# Mutating an antibody Fv against a RidA family protein

The target was a RidA family protein from Pseudomonadota.

Target sequence: MYTAQIPIDENGDVVAGGIEAQTRQTLDNLKHTLECANVGMDSVLQVMIYVTDRDYLKTVNQVYAEYFEAPYPNRAALVIAGLAREEMLVELVVYAAVP

Starting Fv, each chain numbered sequentially: VH: EVQLVESGGGLVQPGGSLRLSCAASGFTFSSSYDHWVRQAPGKGLEWVAGIYTSNGYTYYADSVKGRFTISADTSKNTAYLQMNSLRAEDTAVYYCAREVTRGGFGIAYWGQGTLVTVSS VL: DIQMTQSPSSLSASVGDRVTITCRASQDIAKDLAWYQQKPGKAPKLLISWASKLQSGVPSRFSGSGSGTDFTLTISSLQPEDFATYYCQQVLTSLYTFGQGTKVEIK

Predicted complex (target, then binder):
């Protein structure tokens, strides 16, 4: 399963706050998507992390660590000029194993 | 037009409790970060507490942690601040405020404030 | 906690002057900084998001710049209605902190 996760609420609006809030919402959205596929966060094989500023990575890493346990998924982090919406600071592209 | 109206301020003795309410009208955003920000007489702004209405996560300034509780009732479009074990240094005007990210982050919506006075 | 330190604490200037207020964060906050204006007896007003993005309805004489730890609010030509206290605020984390404020007085 391939999924892109962005920091949106249930109605598709980007949540309030900065990088900590957006990262938490993005990871909560990932968790929900996996639950709908009857799997958990331990099914995640790879995470691509896209941020709009290099200085966001420390915060992203701190929040990210709350959602995963060993063995960790493969991951890469990239700093990009922007995301599809101006308000977005982070996006995750995730590959997970499903039955 | 968005309006935020605080209520529940007043005079209270040290060690007492008070509950502030923030009623919103005209607020059409699906979720927000709801805040309480206080300002002691002649002093600057101090952020007190926040709640994300999308997931219910709460955050508190160290100065109020364990004494104050922020909550929200989305069905009434209302946020609350329960203040317990009040101290003289809690005397301030308390603003309720709401933040959305549309157009940029930062707290775009503010009430007019309610005065809380803690004195013996 | 991320501490926000403003300079100066107060200033006096004449109508038409260029005014500069600085804000320093105790750690790198990228561009996660907002600026507010507060007039006596009134609630704060959001001026700038993302260190430099003017909010709708804010006069173009206001501008913001900076990234990382050092940020600046500039009023290019001070007007009488700009008498106020200005605050910076970090929004990098959900535990928000304000600077102590800068009072701008018009001579």
């Amino acid at each position: 399963m391939y999924t892109a996760q962005i920091p949106i609420d249930e109605n598709g609006d980007v949540v309030a706050g900065g990088i900590e809030a957006q990262t938490r919402q993005t990871l909560d959205n990932l968790k929900h998507t996996l639950e709908c596929a009857n799997v958990g966060m331990d099914s995640v094989l790879q995470v691509m992390i896209y941020v709009t500023d290099r200085d966001y990575l420390k915060t992203v890493n701190q929040v990210y660590a709350e959602y995963f346990e060993a063995p960790y998924p493969n991951r890469a982090a990239l700093v990009i000029a922007g995301l599809a919406r101006e308000e977005m600071l982070v996006e995750l592209v995730v590959y997970a194993a499903v039955p | 037009e968005v309006q935020l109206v605080e209520s529940g301020g007043g005079l209270v003795q040290p060690g007492g409790s008070l509950r502030l309410s923030c009623a919103a009208s005209g607020f059409t955003f699906s979720s927000s970060y709801d805040h309480w920000v206080r300002q002691a007489p002649g002093k600057g702004l101090e952020w007190v507490a926040g709640i994300y209405t999308s997931n219910g996560y709460t955050y508190y300034a160290d100065s109020v942690k364990g004494r104050f509780t922020i909550s929200a009732d989305t069905s009434k479009n209302t946020a609350y601040l329960q203040m317990n074990s009040l101290r003289a240094e809690d005397t301030a005007v308390y603003y309720c405020a709401r933040e959305v990210t549309r157009g940029g982050f930062g707290i775009a919506y503010w009430g007019q404030g309610t005065l809380v006075t803690v004195s013996s | 906690d991320i501490q926000m330190t403003q300079s100066p604490s107060s200033l006096s200037a004449s109508v038409g002057d260029r005014v500069t207020i600085t804000c320093r964060a105790s750690q790198d906050i990228a561009k996660d900084l907002a600026w507010y204006q507060q007039k006596p007896g009134k609630a704060p007003k959001l001026l700038i998001s993302w260190a430099s993005k003017l909010q709708s309805g804010v006069p173009s004489r206001f501008s913001g710049s900076g990234s990382g730890t050092d940020f600046t609010l500039t009023i290019s030509s001070l007007q009488p209605e700009d008498f106020a206290t200005y605050y910076c605020q970090q929004v990098l984390t959900s535990l928000y902190t304000f600077g102590q404020g800068t009072k701008v007085e018009i001579k």

All structures and binding effects described here were computed, not measured.

1. With heavy-chain T101S, the Fv was predicted to outbind the starting design. In CDR-H3, Thr101 had packed against target Val14 and Glu87 and hydrogen-bonded to the backbone of Val15 and Ala16. Serine concentrated both its packing and its backbone bonding on Val14. Losing a methyl group may have let the hydroxyl settle closer to this target loop. The candidate became the baseline.

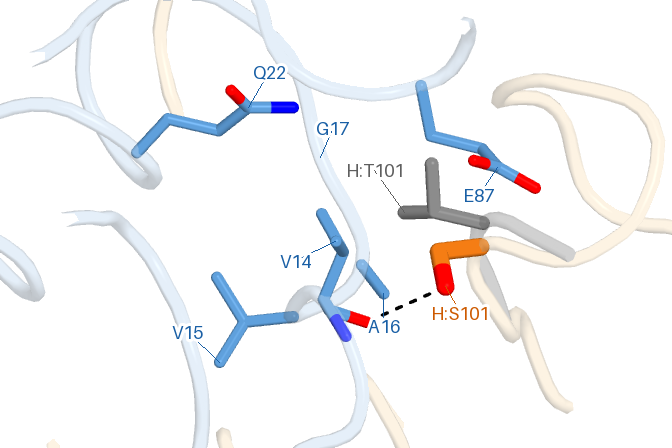
Heavy-chain T101S near target Val14, Val15, Ala16 and Glu87, with the old side chain gray, the new one orange and target residues blue. The close-ups each come from a single predicted structure, whose polar contacts are dashed; only those that persist from model to model count as bonds in the text.

2. The predicted effect of heavy-chain Y57R on binding was about neutral. Tyr57, in CDR-H2, had rested on target Arg24 and hydrogen-bonded to Asp28. Arginine kept the packing, lost the bond and brought like charges together. These contacts did not explain why the exchange was tolerated. The baseline kept tyrosine.

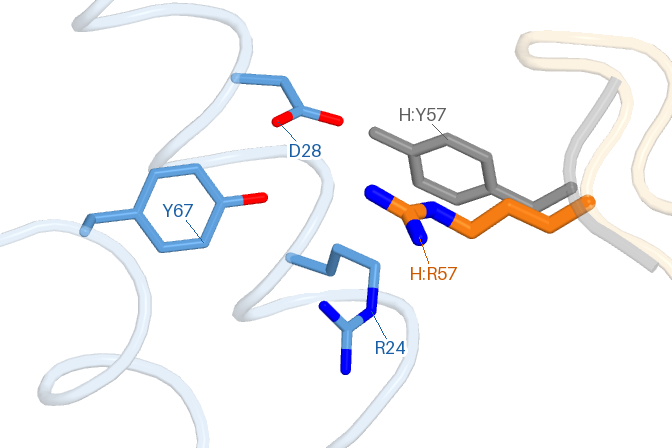
Heavy-chain Y57R with target Arg24, Asp28 and Tyr67.

3. Modelled affinity after heavy-chain S54A stood roughly level with the baseline. Ser54, in CDR-H2, had only grazed target Asp9, Val15 and Gln25, and alanine still brushed Asp9 and Gln25. The hydroxyl apparently contributed little. The mutation was not kept.

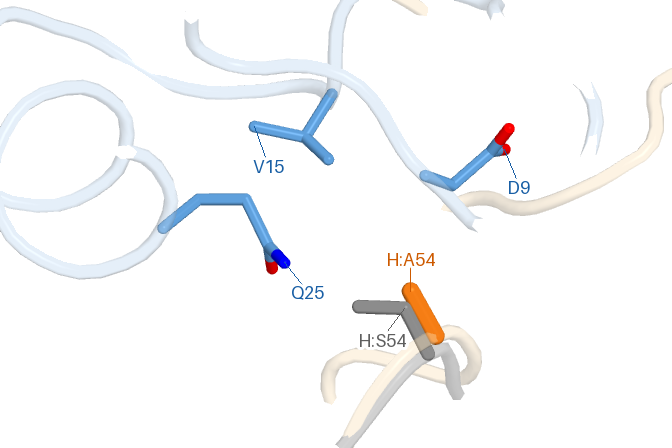
Heavy-chain S54A with target Asp9, Val15 and Gln25.

4. For heavy-chain S31Y with E99T, predicted binding moved downward. In CDR-H1, Tyr31 traded serine's hydrogen bond to target Asp9 for one to Glu10, while neighboring Ser30 lost its hold on target Asp9, Asn11 and Asp13. In CDR-H3, the shorter Thr99 scarcely reached target Ala16, where glutamate had packed. Either mutation could have been responsible, and both were dropped.

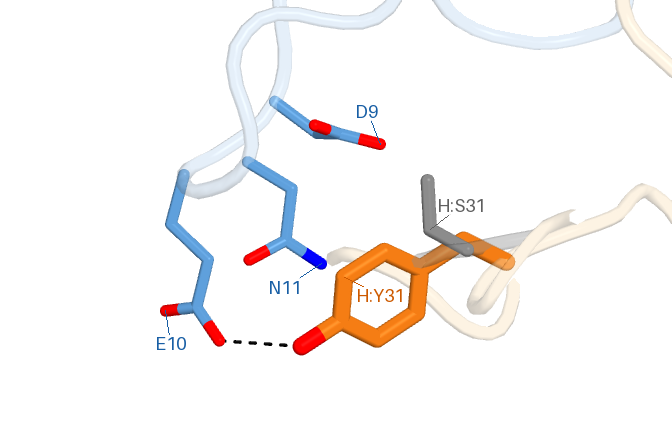
Heavy-chain S31Y with target Asp9, Glu10 and Asn11.

5. Here light-chain K53N lowered predicted binding. Lys53, in CDR-L2, had formed a salt bridge with target Glu86, whereas asparagine made no lasting contact. A short, neutral side chain probably could replace neither the reach nor the charge of lysine, which was retained.

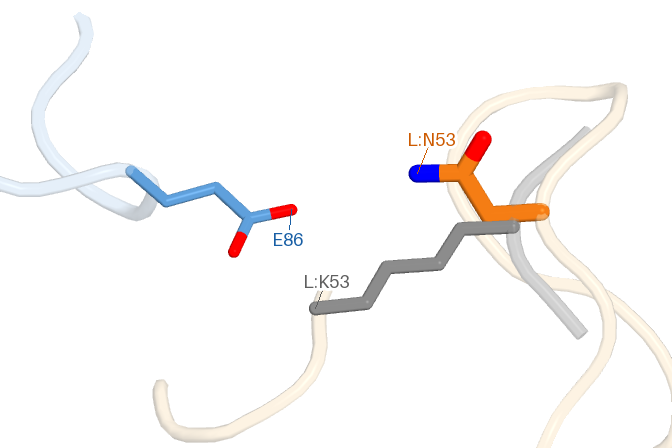
Light-chain K53N with target Glu86.

6. Carrying heavy-chain S54W and E99D, the candidate was expected to underperform the baseline. Where serine had hardly touched, Trp54 packed against target Val15, Ala16 and Ala21 and hydrogen-bonded to Gln25. However, Asp99 lost glutamate's packing on target Ala16, and heavy-chain Ser101 lost its bond to Val14. Added bulk or the shortened acid may have disturbed the fit. Neither was kept.

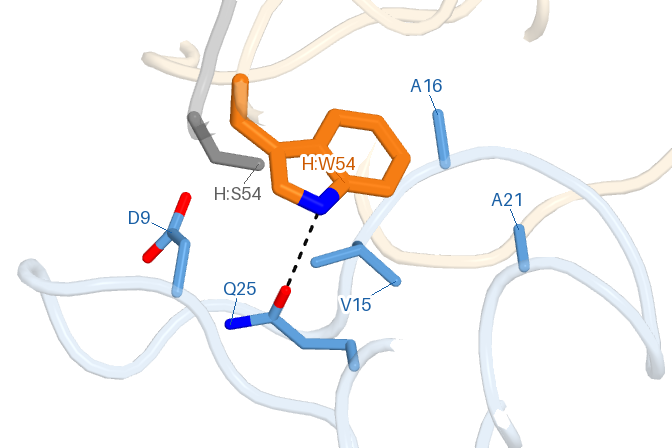
Heavy-chain S54W with target Asp9, Val15, Ala16, Ala21 and Gln25.

7. The computed effect of heavy-chain V100I with light-chain A30R was strongly detrimental. CDR-H3 position 100 remained in marginal contact with target Ala16. In CDR-L1, Ala30 had packed against target Asp55 and Tyr56; arginine formed a salt bridge with Asp55 but left Tyr56. Light-chain Asp32 and Val91 also lost bonds to the target backbone. The long side chain may have unsettled this region, although it was not tested alone. The pair was discarded.

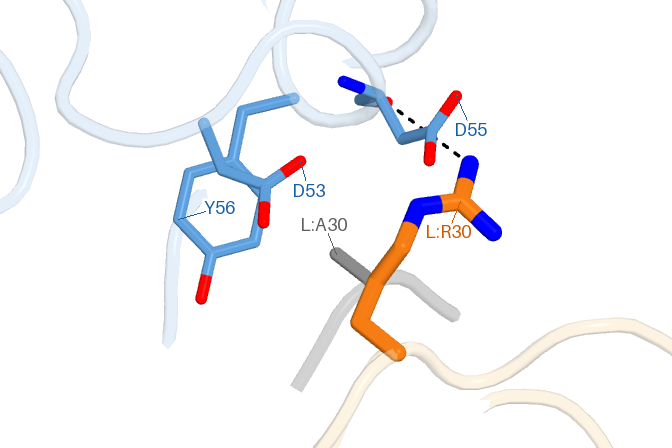
Light-chain A30R with target Asp53, Asp55 and Tyr56.

8. Predicted affinity after heavy-chain S54Y stood below the baseline. Unlike serine, tyrosine packed on target Val15 and Gln25 and hydrogen-bonded to the Ala16 backbone. Meanwhile, heavy-chain Glu99 lost its packing on Ala16, and light-chain Val91 its backbone bond to target Gly18. Together with the alanine and tryptophan candidates, this suggested that a large ring here gained contacts at the expense of others. Serine stayed.

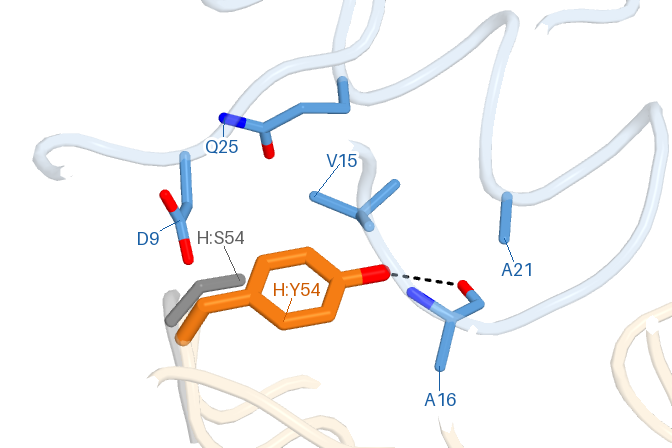
Heavy-chain S54Y with target Asp9, Val15, Ala16, Ala21 and Gln25.

9. With light-chain A30G, the direction of predicted binding was downward. Alanine's packing on target Asp55 and Tyr56 dwindled to a faint touch on Asp55. Glycine removed the methyl group and may also have loosened CDR-L1. As arginine had also lost Tyr56, alanine appeared well sized for this spot, and it remained.

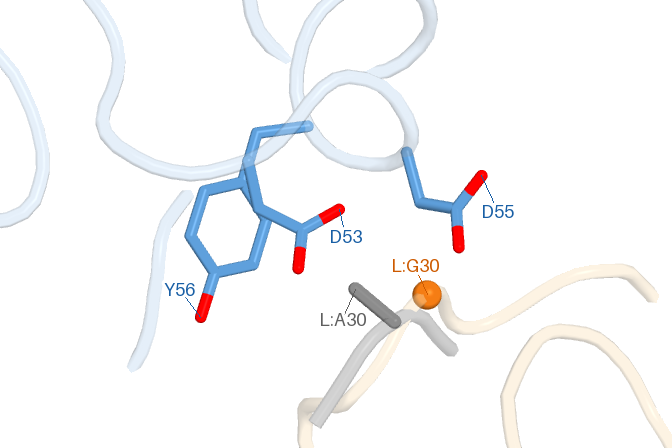
Light-chain A30G with target Asp53, Asp55 and Tyr56.

10. Here heavy-chain Y57G with S101Y sharply lowered modelled binding. Gly57 gave up tyrosine's contacts with target Arg24 and Asp28. Tyr101 packed on target Val14 and Glu87 but bonded to the backbone of Glu87 instead of Val14. Lost packing at one site and crowding at the other were both plausible causes. The baseline was unchanged.

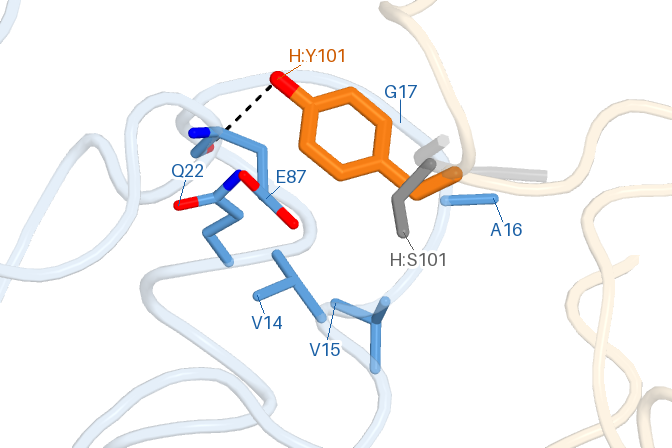
Heavy-chain S101Y with target Val14, Val15, Ala16 and Glu87.

11. With heavy-chain Y52H and light-chain L92Y included, the Fv was predicted to outbind the baseline. In CDR-H2, His52 exchanged tyrosine's packing on target Ala21 for a hydrogen bond to the Ala16 backbone. In CDR-L3, Leu92 had packed on target Ile19 and made a backbone bond with Glu20. Tyr92 shifted that bond to Ile19, packed against Ile19, Asp55, Tyr56 and Thr59, and hydrogen-bonded to Thr59 and the Asp55 backbone. A ring with a polar tip seemed suited to this partly hydrophobic surface, but this candidate could not apportion the gain. Both mutations entered the baseline.

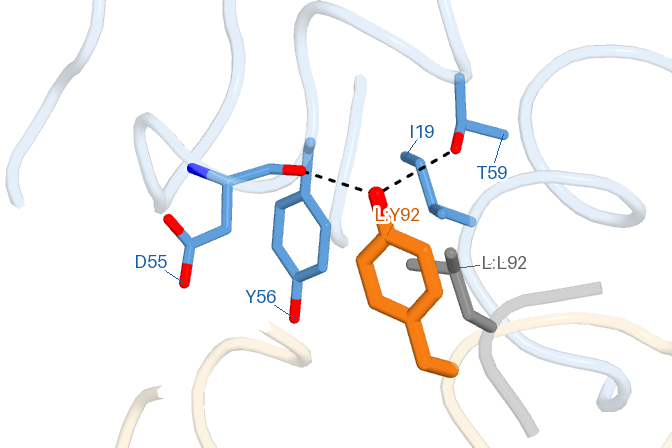
Light-chain L92Y with target Ile19, Asp55, Tyr56 and Thr59.

12. The predicted effect of heavy-chain V100T with light-chain D28N was detrimental. Thr100, like valine, only skimmed target Ala16. In CDR-L1, Asn28 replaced a like-charge encounter with target Asp55 by a hydrogen bond. That looked favorable locally, but light-chain Ala30 lost its packing on target Asp53 and its backbone bond to Asp55. Neither mutation was retained.

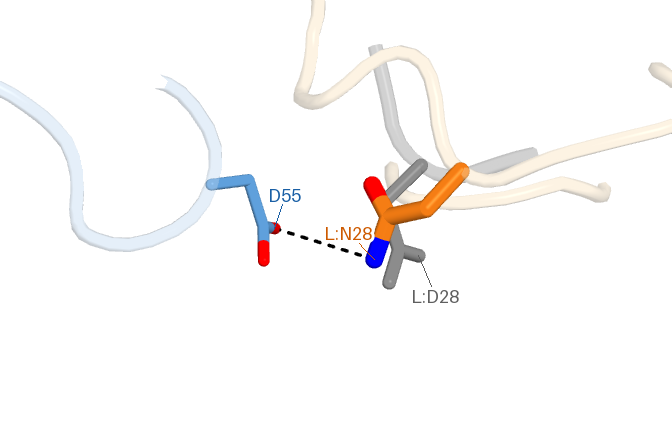
Light-chain D28N, from the paired candidate, with target Asp55.

13. Computed affinity after heavy-chain S101M stood below the baseline. Methionine preserved serine's packing on target Ala16 and Glu87 and added Val14, but lost the hydrogen bond to the Val14 backbone. Since threonine and the tyrosine-containing pair had also fared worse than serine, the site probably preferred a very small hydroxyl-bearing residue. Serine was kept.

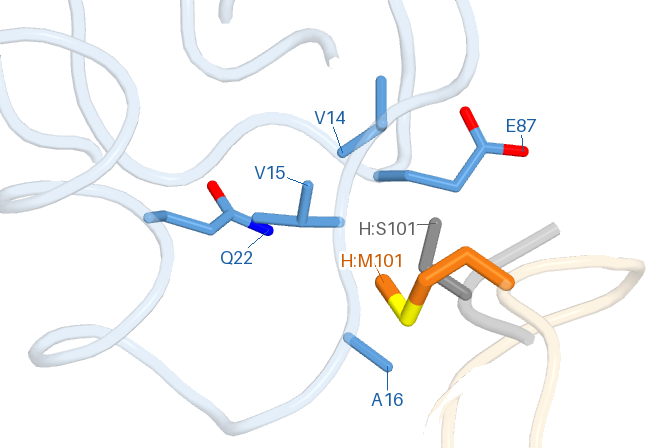
Heavy-chain S101M with target Val14, Val15, Ala16 and Glu87.

14. For light-chain D28N alone, predicted binding went down. Asparagine again hydrogen-bonded to target Asp55, and light-chain Ala30 again lost its backbone bond to that residue. Light-chain Tyr92 also stopped packing on it. Relieving the apparent repulsion seemingly cost more in neighboring contacts than it returned, so aspartate stayed.

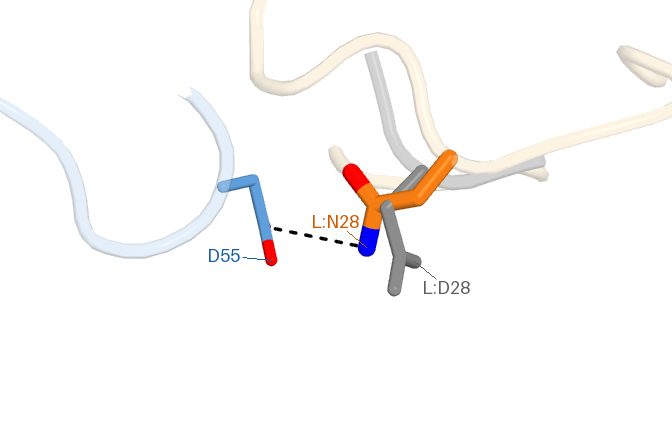
Light-chain D28N with target Asp55.

15. Here light-chain T93L raised predicted binding. Thr93, in CDR-L3, had made only glancing contact with target Gly17 and Glu20. Leucine packed against Glu20, plausibly because its longer nonpolar side chain could reach the aliphatic part of the glutamate. This candidate became the baseline.

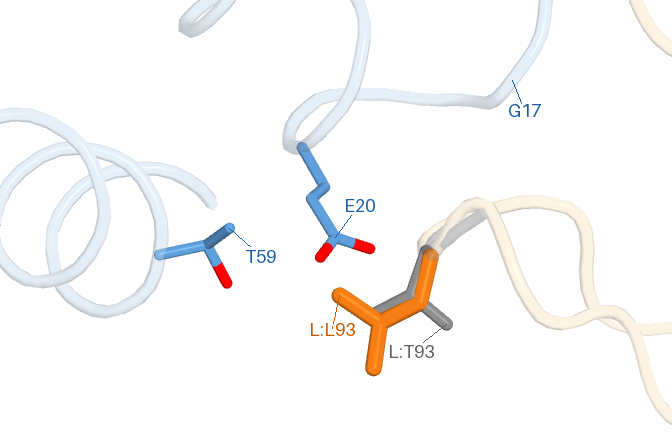
Light-chain T93L with target Gly17, Glu20 and Thr59.

16. With the light-chain reversion Y92L, the Fv was expected to fall far short of the baseline. Leucine still packed on target Ile19 and Tyr56, and its backbone bond returned to Glu20, but tyrosine's packing and hydrogen bonds at Asp55 and Thr59 disappeared. Because heavy-chain His52 remained, this isolated a major contribution from Tyr92, which was retained.

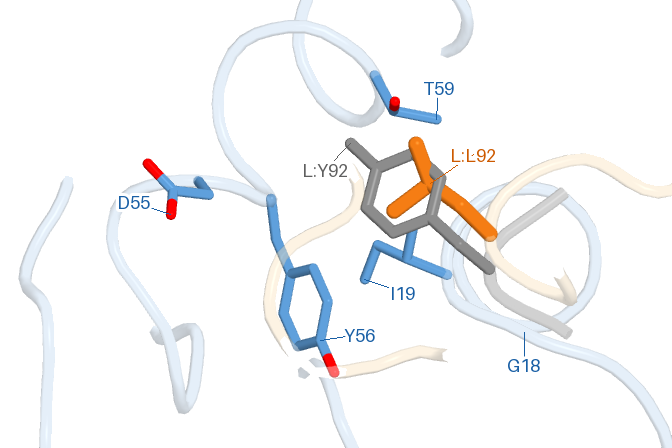
Light-chain Y92L with target Ile19, Asp55, Tyr56 and Thr59.

The best design was candidate 15, carrying heavy-chain T101S and Y52H and light-chain L92Y and T93L. It was predicted to bind far better than the starting Fv, with a confidently modelled interface.

Final sequence: VH: EVQLVESGGGLVQPGGSLRLSCAASGFTFSSSYDHWVRQAPGKGLEWVAGIHTSNGYTYYADSVKGRFTISADTSKNTAYLQMNSLRAEDTAVYYCAREVSRGGFGIAYWGQGTLVTVSS VL: DIQMTQSPSSLSASVGDRVTITCRASQDIAKDLAWYQQKPGKAPKLLISWASKLQSGVPSRFSGSGSGTDFTLTISSLQPEDFATYYCQQVYLSLYTFGQGTKVEIK

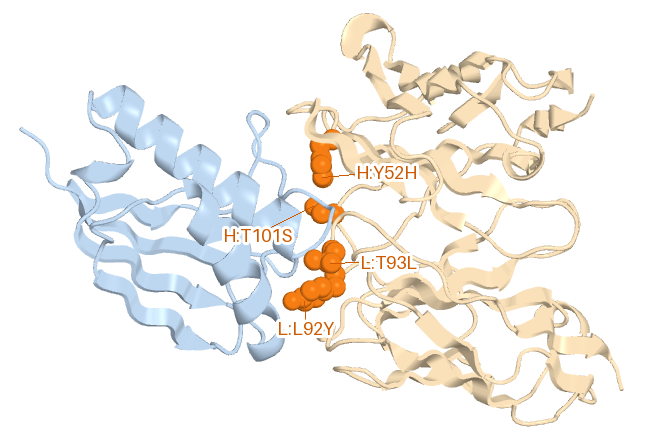
The final complex, with the target pale blue, the Fv pale orange and side chains differing from the start as orange spheres.

Against this target, the predictions favored tyrosine at light-chain 92, spanning target Ile19, Asp55, Tyr56 and Thr59, and leucine at light-chain 93 against Glu20. They also favored light-chain Lys53 paired with target Glu86, light-chain Ala30 beside Tyr56, and a small hydroxyl-bearing residue at heavy-chain 101 next to the Val14 backbone. Heavy-chain 54 did best when small, and heavy-chain 57 accepted tyrosine or arginine against target Arg24. The separate value of heavy-chain His52 remained unknown.

The predictions disfavored larger residues at heavy-chain 54 and 101, glycine at light-chain 30, and asparagine at light-chain 28 or 53. Shortening heavy-chain Glu99 and placing arginine at light-chain 30 also looked unpromising, though these were tested only in pairs. New hydrogen bonds and salt bridges often failed to improve predicted binding when neighboring contacts were lost.